Designing an antibody Fv against a bacterial glutaredoxin

The target was a bacterial glutaredoxin, a small protein that carries out thiol-disulfide exchange.

Target sequence: MAEVIIYRTQYCPYCDMAKRLFREMEVPFEEIDITHDPEARAELIQRTGGKRTVPQIFINGTSVGGFTDVQALRRSGELDTMLATQ

The binder was an antibody Fv with a heavy chain (HC) and a light chain (LC).

Starting sequences: VH: EVQLVESGGGLVQPGGSLRLSCAASGFTLSDYTIHWVRQAPGKGLEWVAYIIPAVSHTYYADSVKGRFTISADTSKNTAYLQMNSLRAEDTAVYYCAREIKSDPGTYLLDRALDYWGQGTLVTVSS VL: DIQMTQSPSSLSASVGDRVTITCRASQSISDELAWYQQKPGKAPKLLIYSASSLQSGVPSRFSGSRSGTDFTLTISSLQPEDFATYYCQQSYDGKLTFGQGTKVEIK

The predicted pose of the binder on its target:
Amino acid sequence: MAEVIIYRTQYCPYCDMAKRLFREMEVPFEEIDITHDPEARAELIQRTGGKRTVPQIFINGTSVGGFTDVQALRRSGELDTMLATQ
Amino acid sequence: EVQLVESGGGLVQPGGSLRLSCAASGFTLSDYTIHWVRQAPGKGLEWVAYIIPAVSHTYYADSVKGRFTISADTSKNTAYLQMNSLRAEDTAVYYCAREIKSDPGTYLLDRALDYWGQGTLVTVSS
Amino acid sequence: DIQMTQSPSSLSASVGDRVTITCRASQSISDELAWYQQKPGKAPKLLIYSASSLQSGVPSRFSGSRSGTDFTLTISSLQPEDFATYYCQQSYDGKLTFGQGTKVEIK
């Protein structure tokens, strides 16, 4: 079972779209709400090499970017490959 | 070319109402968070409200909550500020502004405002 | 609520001077601090976002930094077009709060 983690804030439409994408694929995911969490914000920046944007999506510990990046991976079939690898 | 153009300002009596418009061009309104910020004559900047049009989420400064309503019509690429129960202290130039966005399909953590309109003056006077 | 205290309220400087403006937050706001320039009769212009990131099209003589809850805008060599009022702005708590402004005047 692949590990999917979504860093998000409250009232984030692209975050909601990312969650919907994984729900449609029946893939479980963990959300990290960073809205009022300085430590989680610092973790996001460190893990992405300096990005200060949400959503930030990780699959099996690999940063894959935001919603449009994941959507592109899905269209190419690469997302299914990543999700099948543990 | 990104542009925001405010309109609808004018002179109004206390207790009156005005509706401001913010016409956007060069970008799709529903892809961004839109803010109103005001500046009283000779004073600093004061945030008023924002809307996230994609989910119809709004948030207001305490000084205007219950009196002002921010809205958007995405078919017209336009945001609005309905101002009711106006007071003398609401006298200001009102700017609409777009929240910064750096990567497609993401939002920045901070709410910096990268493009501003020219402003429209609202004067509330007896 | 988060308070943003700017200092100084005004300053006089000559072309070529190094200018620093400070903004202090009443609590931690991470790096969620922006700097704006406003000239008389004009809308504000974004200079710096996320405390230290330079907005596209802004000259490299502008820089931002953070030390704890203290944020600094630096103009390394003041130019004639830099005489303006500067504002900081936090957004950490979902509200936007501006400092009261710093007017930079020609000496």
């Amino acid at each position: 079972m692949a590990e999917v983690i979504i860093y998000r804030t409250q009232y984030c439409p692209y975050c909601d779209m990312a969650k919907r994408l994984f729900r449609e694929m029946e893939v479980p995911f963990e959300e990290i709400d960073i809205t009022h969490d300085p430590e989680a914000r610092a973790e996001l920046i460190q893990r992405t090499g300096g990005k200060r944007t949400v959503p930030q999506i990780f699959i099996n510990g690999t940063s894959v970017g935001g919603f449009t990046d994941v959507q592109a991976l899905r269209r190419s079939g690469e997302l299914d490959t990543m999700l099948a690898t543990q | 070319e990104v542009q925001l153009v405010e309109s609808g300002g004018g002179l109004v009596q206390p207790g009156g109402s005005l509706r401001l418009s913010c016409a956007a061009s060069g970008f799709t309104l529903s892809d961004y968070t839109i803010h109103w910020v005001r500046q009283a004559p000779g004073k600093g900047l004061e945030w008023v409200a924002y809307i996230i049009p994609a989910v119809s989420h709004t948030y207001y400064a305490d000084s205007v909550k219950g009196r002002f309503t921010i809205s958007a019509d995405t078919s017209k690429n336009t945001a609005y500020l309905q101002m009711n129960s106006l007071r003398a202290e609401d006298t200001a130039v009102y700017y609409c502004a777009r929240e910064i966005k750096s990567d497609p399909g993401t939002y920045l953590l901070d709410r910096a405002l990268d493009y501003w309109g020219q402003g429209t003056l609202v004067t509330v006077s007896s | 609520d988060i308070q943003m205290t700017q200092s100084p309220s005004s300053l006089s400087a000559s072309v070529g001077d190094r200018v620093t403006i400070t903004c202090r937050a009443s609590q931690s706001i991470s790096d969620e601090l922006a700097w704006y320039q406003q000239k008389p009769g004009k809308a504000p212009k974004l200079l710096i976002y996320s405390a230290s990131s330079l907005q596209s099209g802004v000259p490299s003589r502008f820089s931002g930094s953070r030390s704890g809850t203290d944020f600094t805008l630096t103009i390394s060599s003041l130019q004639p077009e830099d005489f303006a009022t500067y504002y900081c702005q936090q957004s950490y708590d979902g509200k936007l709060t501006f400092g009261q402004g710093t007017k930079v005047e020609i000496k």

The site surrounded the target's C12, P13 and Y14. It included neighbouring Y11, the loop from K51 to P55, the segment from G66 to T68, and a flank formed by I34, T35, H36 and R41. Residues are numbered sequentially along each chain, rather than by an antibody scheme. Binder residues carry the label HC or LC, and unlabelled residues belong to the target. All structures and outcomes here are predictions, with no binding measurements behind them.

The first design carried the mutation HC P104I and came out behind the starting sequence in the prediction. This residue in the third HC binding loop hydrogen-bonded to T68 through its backbone, and isoleucine kept that bond. Elsewhere, LC Y92 gained contact with H36, but HC I52 lost Y11 and HC A54 lost P13. Proline's rigidity may have helped set how the antibody sat on the target.

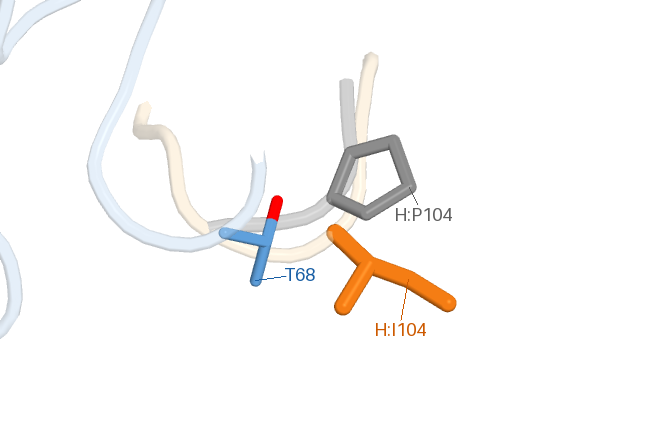
HC P104I beside target T68, with the old side chain in gray, the new one in orange and the target in blue. Here and below, any dashes link polar atoms that lie close in one sampled model; some don't hold up in repeat predictions, and the text doesn't count them.

Combining HC D31I/T106M with LC E32Y put the design far behind the parent sequence. HC D31 had made no lasting contact, but HC T106 had rested against T53 and V54, and LC E32 had formed a salt bridge with R41. Crowding by methionine or loss of the charge pair could have been responsible, although no reliable binding arrangement emerged to tell them apart.

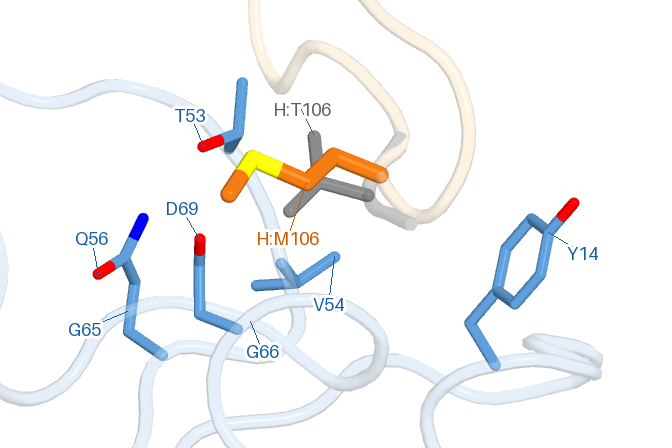
HC T106M among target residues including Y14, T53, V54 and G66.

HC D31G/L109Y with LC S50I also came out far behind. HC L109 had nestled against I34, R52 and V54 while pairing its backbone with that of R52. LC S50 had only grazed R52, and HC D31 had no steady partner. Tyrosine may have been too large for the leucine's place, but the model could not position this design with confidence.

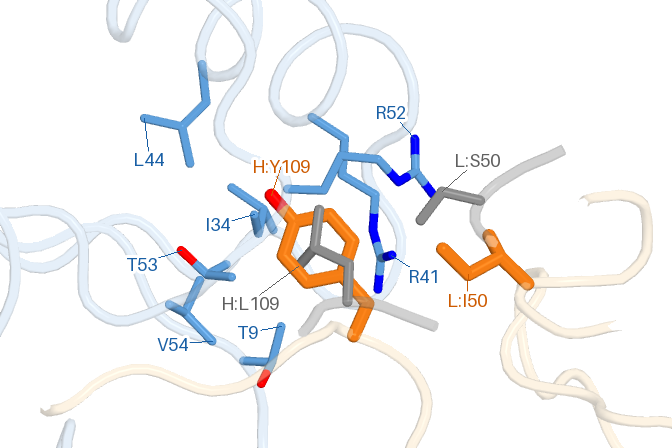
HC L109Y and LC S50I with target residues including I34, R41, R52 and V54.

LC S30D alone finished about level with the parent sequence and was not kept. Serine had brushed R41, and aspartate lay at the fringe of R41 and R52. The added negative charge formed no salt bridge with either arginine, which may explain why so little changed.

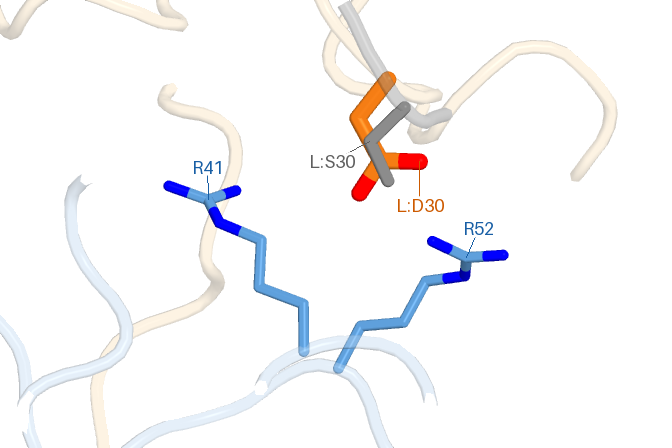
LC S30D near target R41 and R52.

For HC S102M/L108Q with LC S50G, the prediction fell far behind. HC L108 had lain against R52 and T53, whereas HC S102 had only skimmed T53 and LC S50 had only skimmed R52. The new complex was too uncertain to interpret, so the loss could not be assigned to any one mutation.

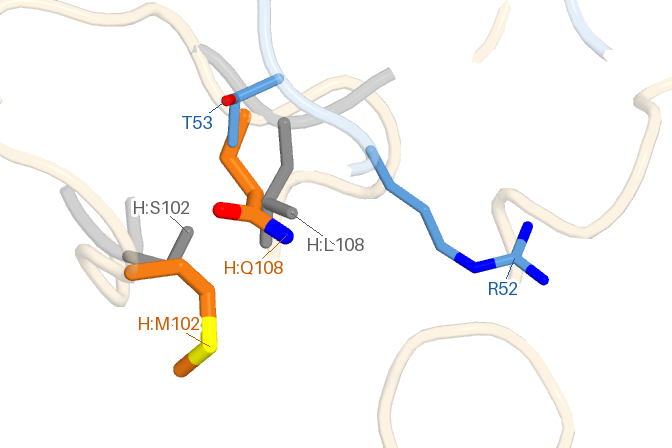
HC S102M/L108Q beside target R52 and T53.

HC Y107H came out far ahead in the prediction and became the parent sequence. Tyrosine had covered C12, P13 and Y14, with its backbone hydrogen-bonded to that of V54. Histidine kept this pairing, sat against C12 and V54, and added a hydrogen bond to the backbone of Y11. Its smaller ring, whose nitrogens can donate or accept hydrogen bonds, probably suited the exposed main chain here better. The second HC loop also resettled: HC V55 gained Y14 and M17, HC H57 moved from Y11 to P13, HC I52 lost Y11, and HC A54 lost P13.

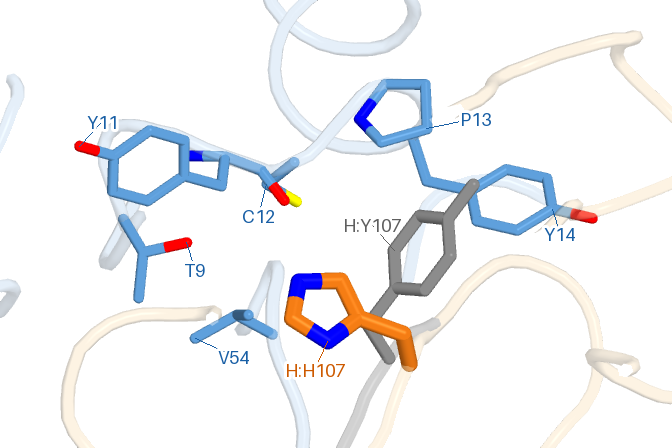
HC Y107H among target T9, Y11, C12, P13, Y14 and V54.

On this new parent sequence, HC I52N came out far behind. Isoleucine had pressed against P13, while asparagine only grazed Y14, and HC V55 lost its contact with Y14 as well. A proline ring presents a nonpolar surface, which a branched hydrocarbon presumably covered better than a polar amide could.

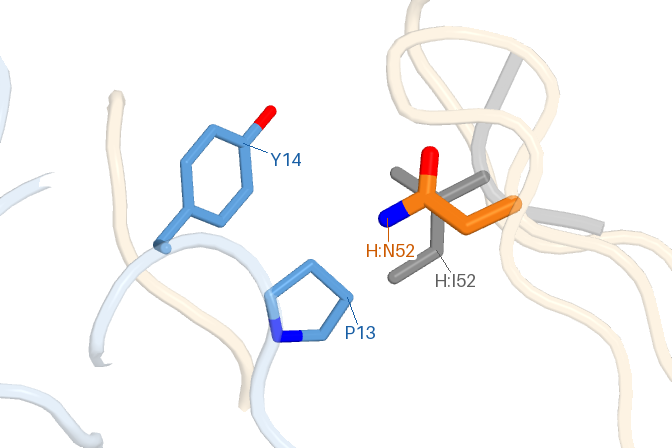
HC I52N next to target P13 and Y14.

Pairing HC Y50Q with LC D93T moved the design ahead in the prediction, and both mutations were carried forward. Each original residue had lain at the edge of Y11. Afterward the glutamine had no steady contact, and the threonine only brushed H36. The clearer change was at HC H107, which shifted its hydrogen bond from the backbone of Y11 to that of Y14 and exchanged packing against V54 for P13 and Y14. The benefit may therefore have been indirect, and neither mutation could be credited alone.

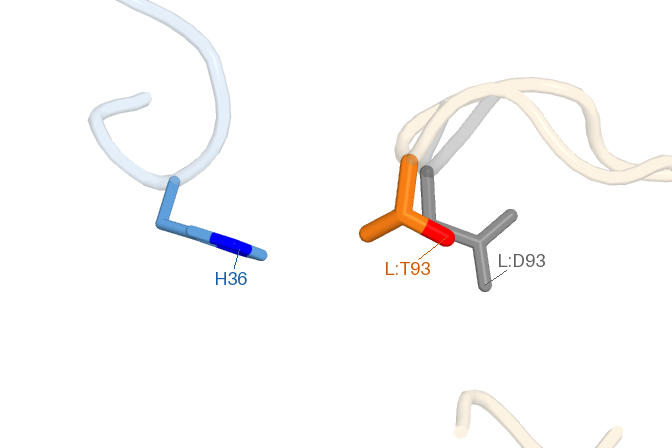
LC D93T near target H36.

HC P53T/H107Y/L108I landed far behind the parent sequence. HC position 53 had no lasting contact before or after, and isoleucine at HC 108 met T53 as leucine had. The restored tyrosine held on to V54 but lost histidine's contacts with C12, P13 and Y14, including the hydrogen bond to Y14. Given the earlier single mutation at HC 107, this reversal was the likeliest cause, though the other changes may have contributed.

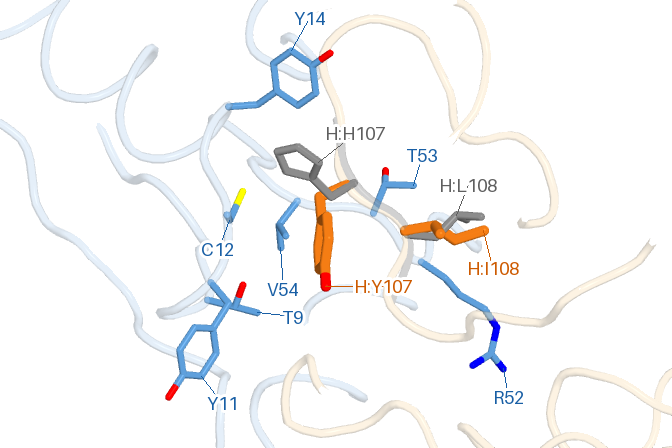
HC H107Y/L108I with target residues including C12, Y14, T53 and V54.

HC A54Y/L108N with LC S30D came out ahead and became the parent sequence. HC Y54 only skirted Y14 and T68, and HC N108 replaced leucine's packing against T53 with glancing contact at R52 and T53. LC D30, where serine had lacked a stable partner, now lay against R41 in a salt bridge. LC D31 also paired with R41, HC Q50 hydrogen-bonded to Y11, and HC I52 reached Y14. In exchange, HC D110 left R52, and LC Y92 lost hydrogen bonds to D37 and R41. Better charge pairing was a plausible reason for the gain, but LC S30D alone had been neutral earlier, so any benefit from it seemed to depend on its surroundings.

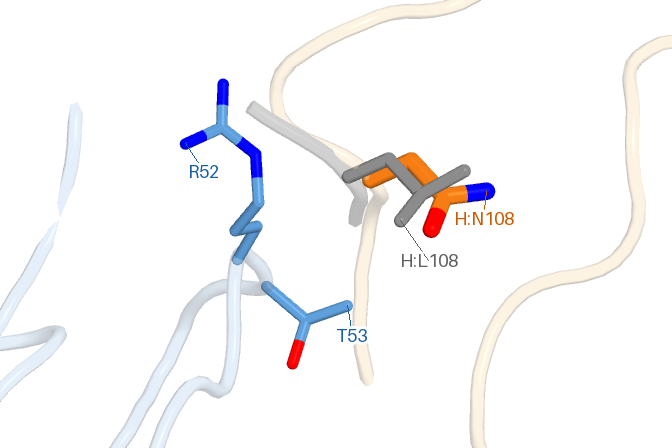
HC L108N beside target R52 and T53.

With LC T93V, the design dropped behind in the prediction. Threonine had lightly touched Q10 and Y11, and valine, which has a methyl in place of the hydroxyl, grazed only Q10. This small local difference did not readily explain the result. However, LC D31 also lost its salt bridges to R41 and R52, suggesting an indirect effect on how the LC sat.

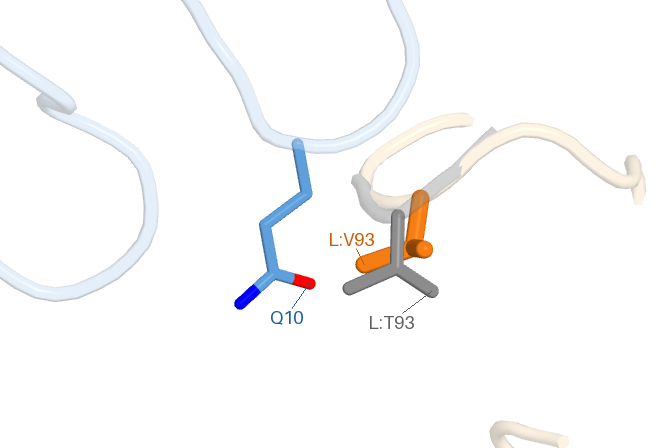
LC T93V near target Q10.

HC G105I with LC S28N came out far behind, and no dependable complex was modelled. The backbone of HC G105 had hydrogen-bonded to F67 and T68, whereas LC S28 had scarcely reached H36. Having no side chain, glycine can bring a loop very close to its partner, and isoleucine may have blocked that approach.

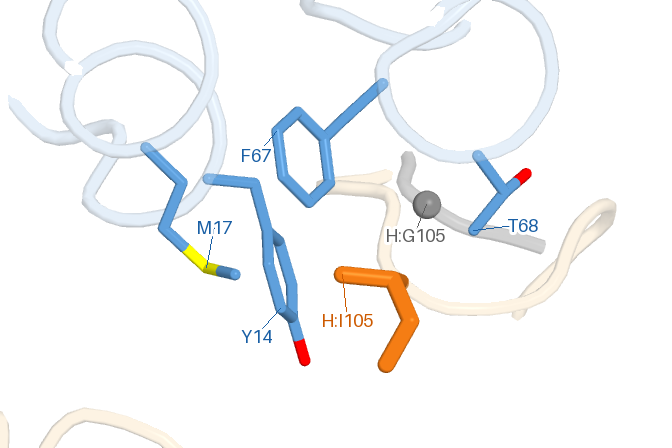
HC G105I among target Y14, M17, F67 and T68.

The prediction likewise placed HC Y59Q/G105P with LC Y92W far behind. Proline, which has no backbone NH, lost glycine's bonds to F67 and T68, and HC Q59 lost tyrosine's contact with Y11. LC Y92 had lain against T35 and H36 and bonded to the H36 backbone, while tryptophan lay against T35 and R41 and bonded to the T35 backbone. Despite some new packing elsewhere, the links from HC Q50 to Y11, HC D103 to K51 and HC P104 to T68 disappeared. Suspicion again fell on replacing the glycine, although that change was never tested alone.

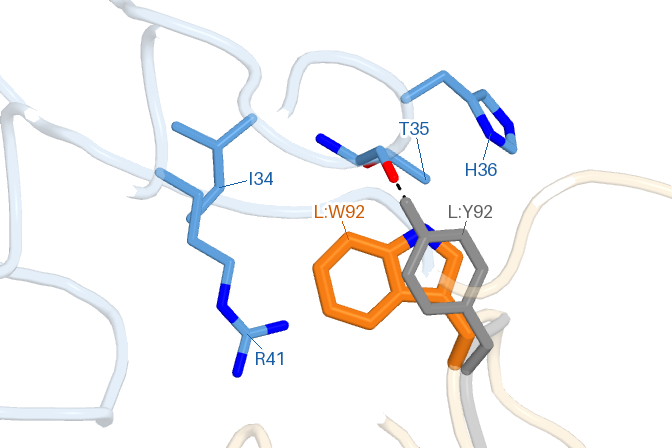
LC Y92W beside target I34, T35, H36 and R41.

HC D103W with LC Y92H came out about even, leaving the parent sequence unchanged. Tryptophan gave up the salt bridge to K51 and only brushed K51 and T53. Histidine lost H36 but stayed against T35 and hydrogen-bonded to its backbone, while HC L109 gained contact with R41. Either the K51 bridge contributed little or the other changes offset its loss.

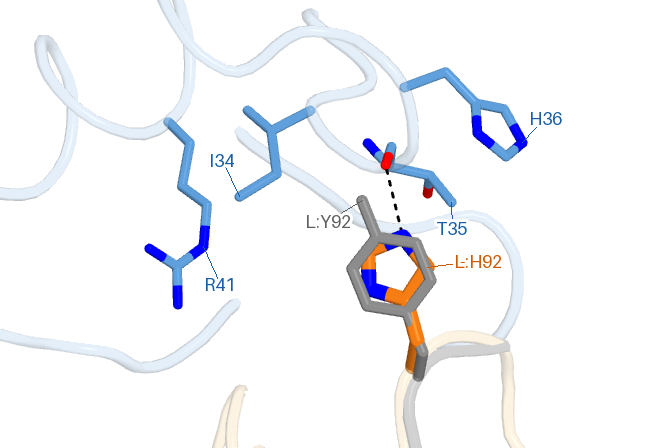
LC Y92H beside target I34, T35, H36 and R41.

HC T106L with LC D31E fell far behind in the prediction. Leucine kept T53 but traded V54 for P55 and G66. Glutamate, despite carrying the same charge as aspartate, lost the salt bridges to R41 and R52. LC D30 picked up R52 and HC Y59 reached C12 and P13, but HC Q50, HC V55 and HC D103 lost Y11, Y14 and K51, respectively. One or both of the longer side chains may have shifted a closely fitted interface.

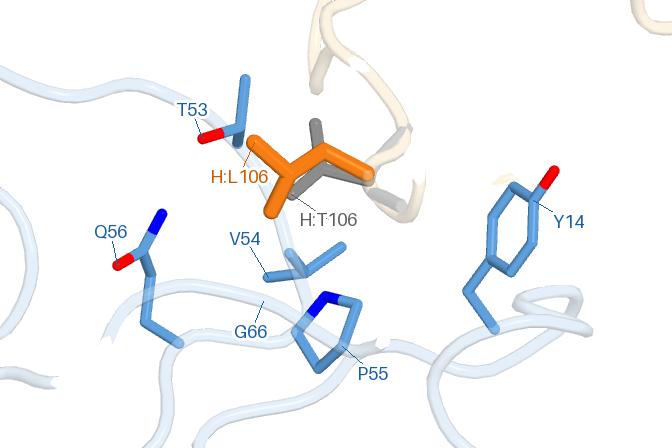
HC T106L among target residues including T53, V54, P55 and G66.

The best design overall carried HC Y50Q/A54Y/Y107H/L108N and LC S30D/D93T. It came out far ahead of the starting sequence in the prediction, with a confidently modelled interface.

Final sequences: VH: EVQLVESGGGLVQPGGSLRLSCAASGFTLSDYTIHWVRQAPGKGLEWVAQIIPYVSHTYYADSVKGRFTISADTSKNTAYLQMNSLRAEDTAVYYCAREIKSDPGTHNLDRALDYWGQGTLVTVSS VL: DIQMTQSPSSLSASVGDRVTITCRASQSIDDELAWYQQKPGKAPKLLIYSASSLQSGVPSRFSGSRSGTDFTLTISSLQPEDFATYYCQQSYTGKLTFGQGTKVEIK

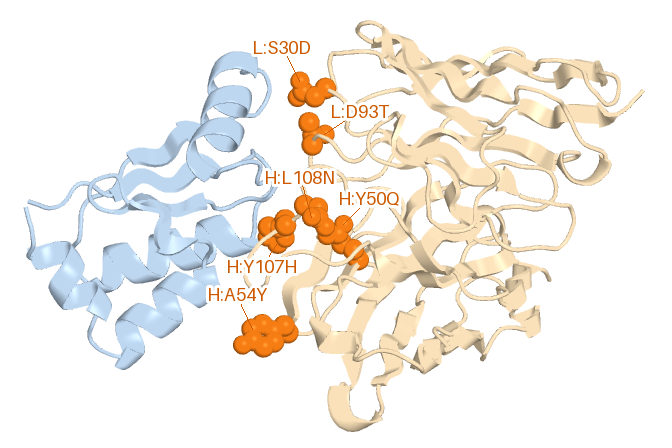
The whole final complex, with the target in pale blue, the binder in pale orange and the side chains that differ from the start as orange spheres.

Against this target, the predictions favored a third HC loop that paired its backbone with the target's, joining HC G105 to F67, HC H107 to V54 and HC L109 to R52. The clearest side-chain preferences were for histidine over tyrosine at HC 107, beside C12, P13 and Y14, and for nonpolar isoleucine over asparagine at HC 52, against P13. Around this core, the best design placed HC V55 against Y14 and M17, and met Y11 with the hydrogen-bonding or aromatic side chains of HC Q50, HC H57 and HC Y59. It answered R41 and R52 with an acidic patch at LC 30 to 32, and polar threonine was favored over valine at LC 93.

In suitable combinations, the predictions tolerated change at HC 54, HC 103, HC 108 and LC 92. They disfavored designs that replaced HC G105, enlarged HC T106 or HC L109, or altered LC D31 or LC E32, although each of these cautions rests on mutations made together with others.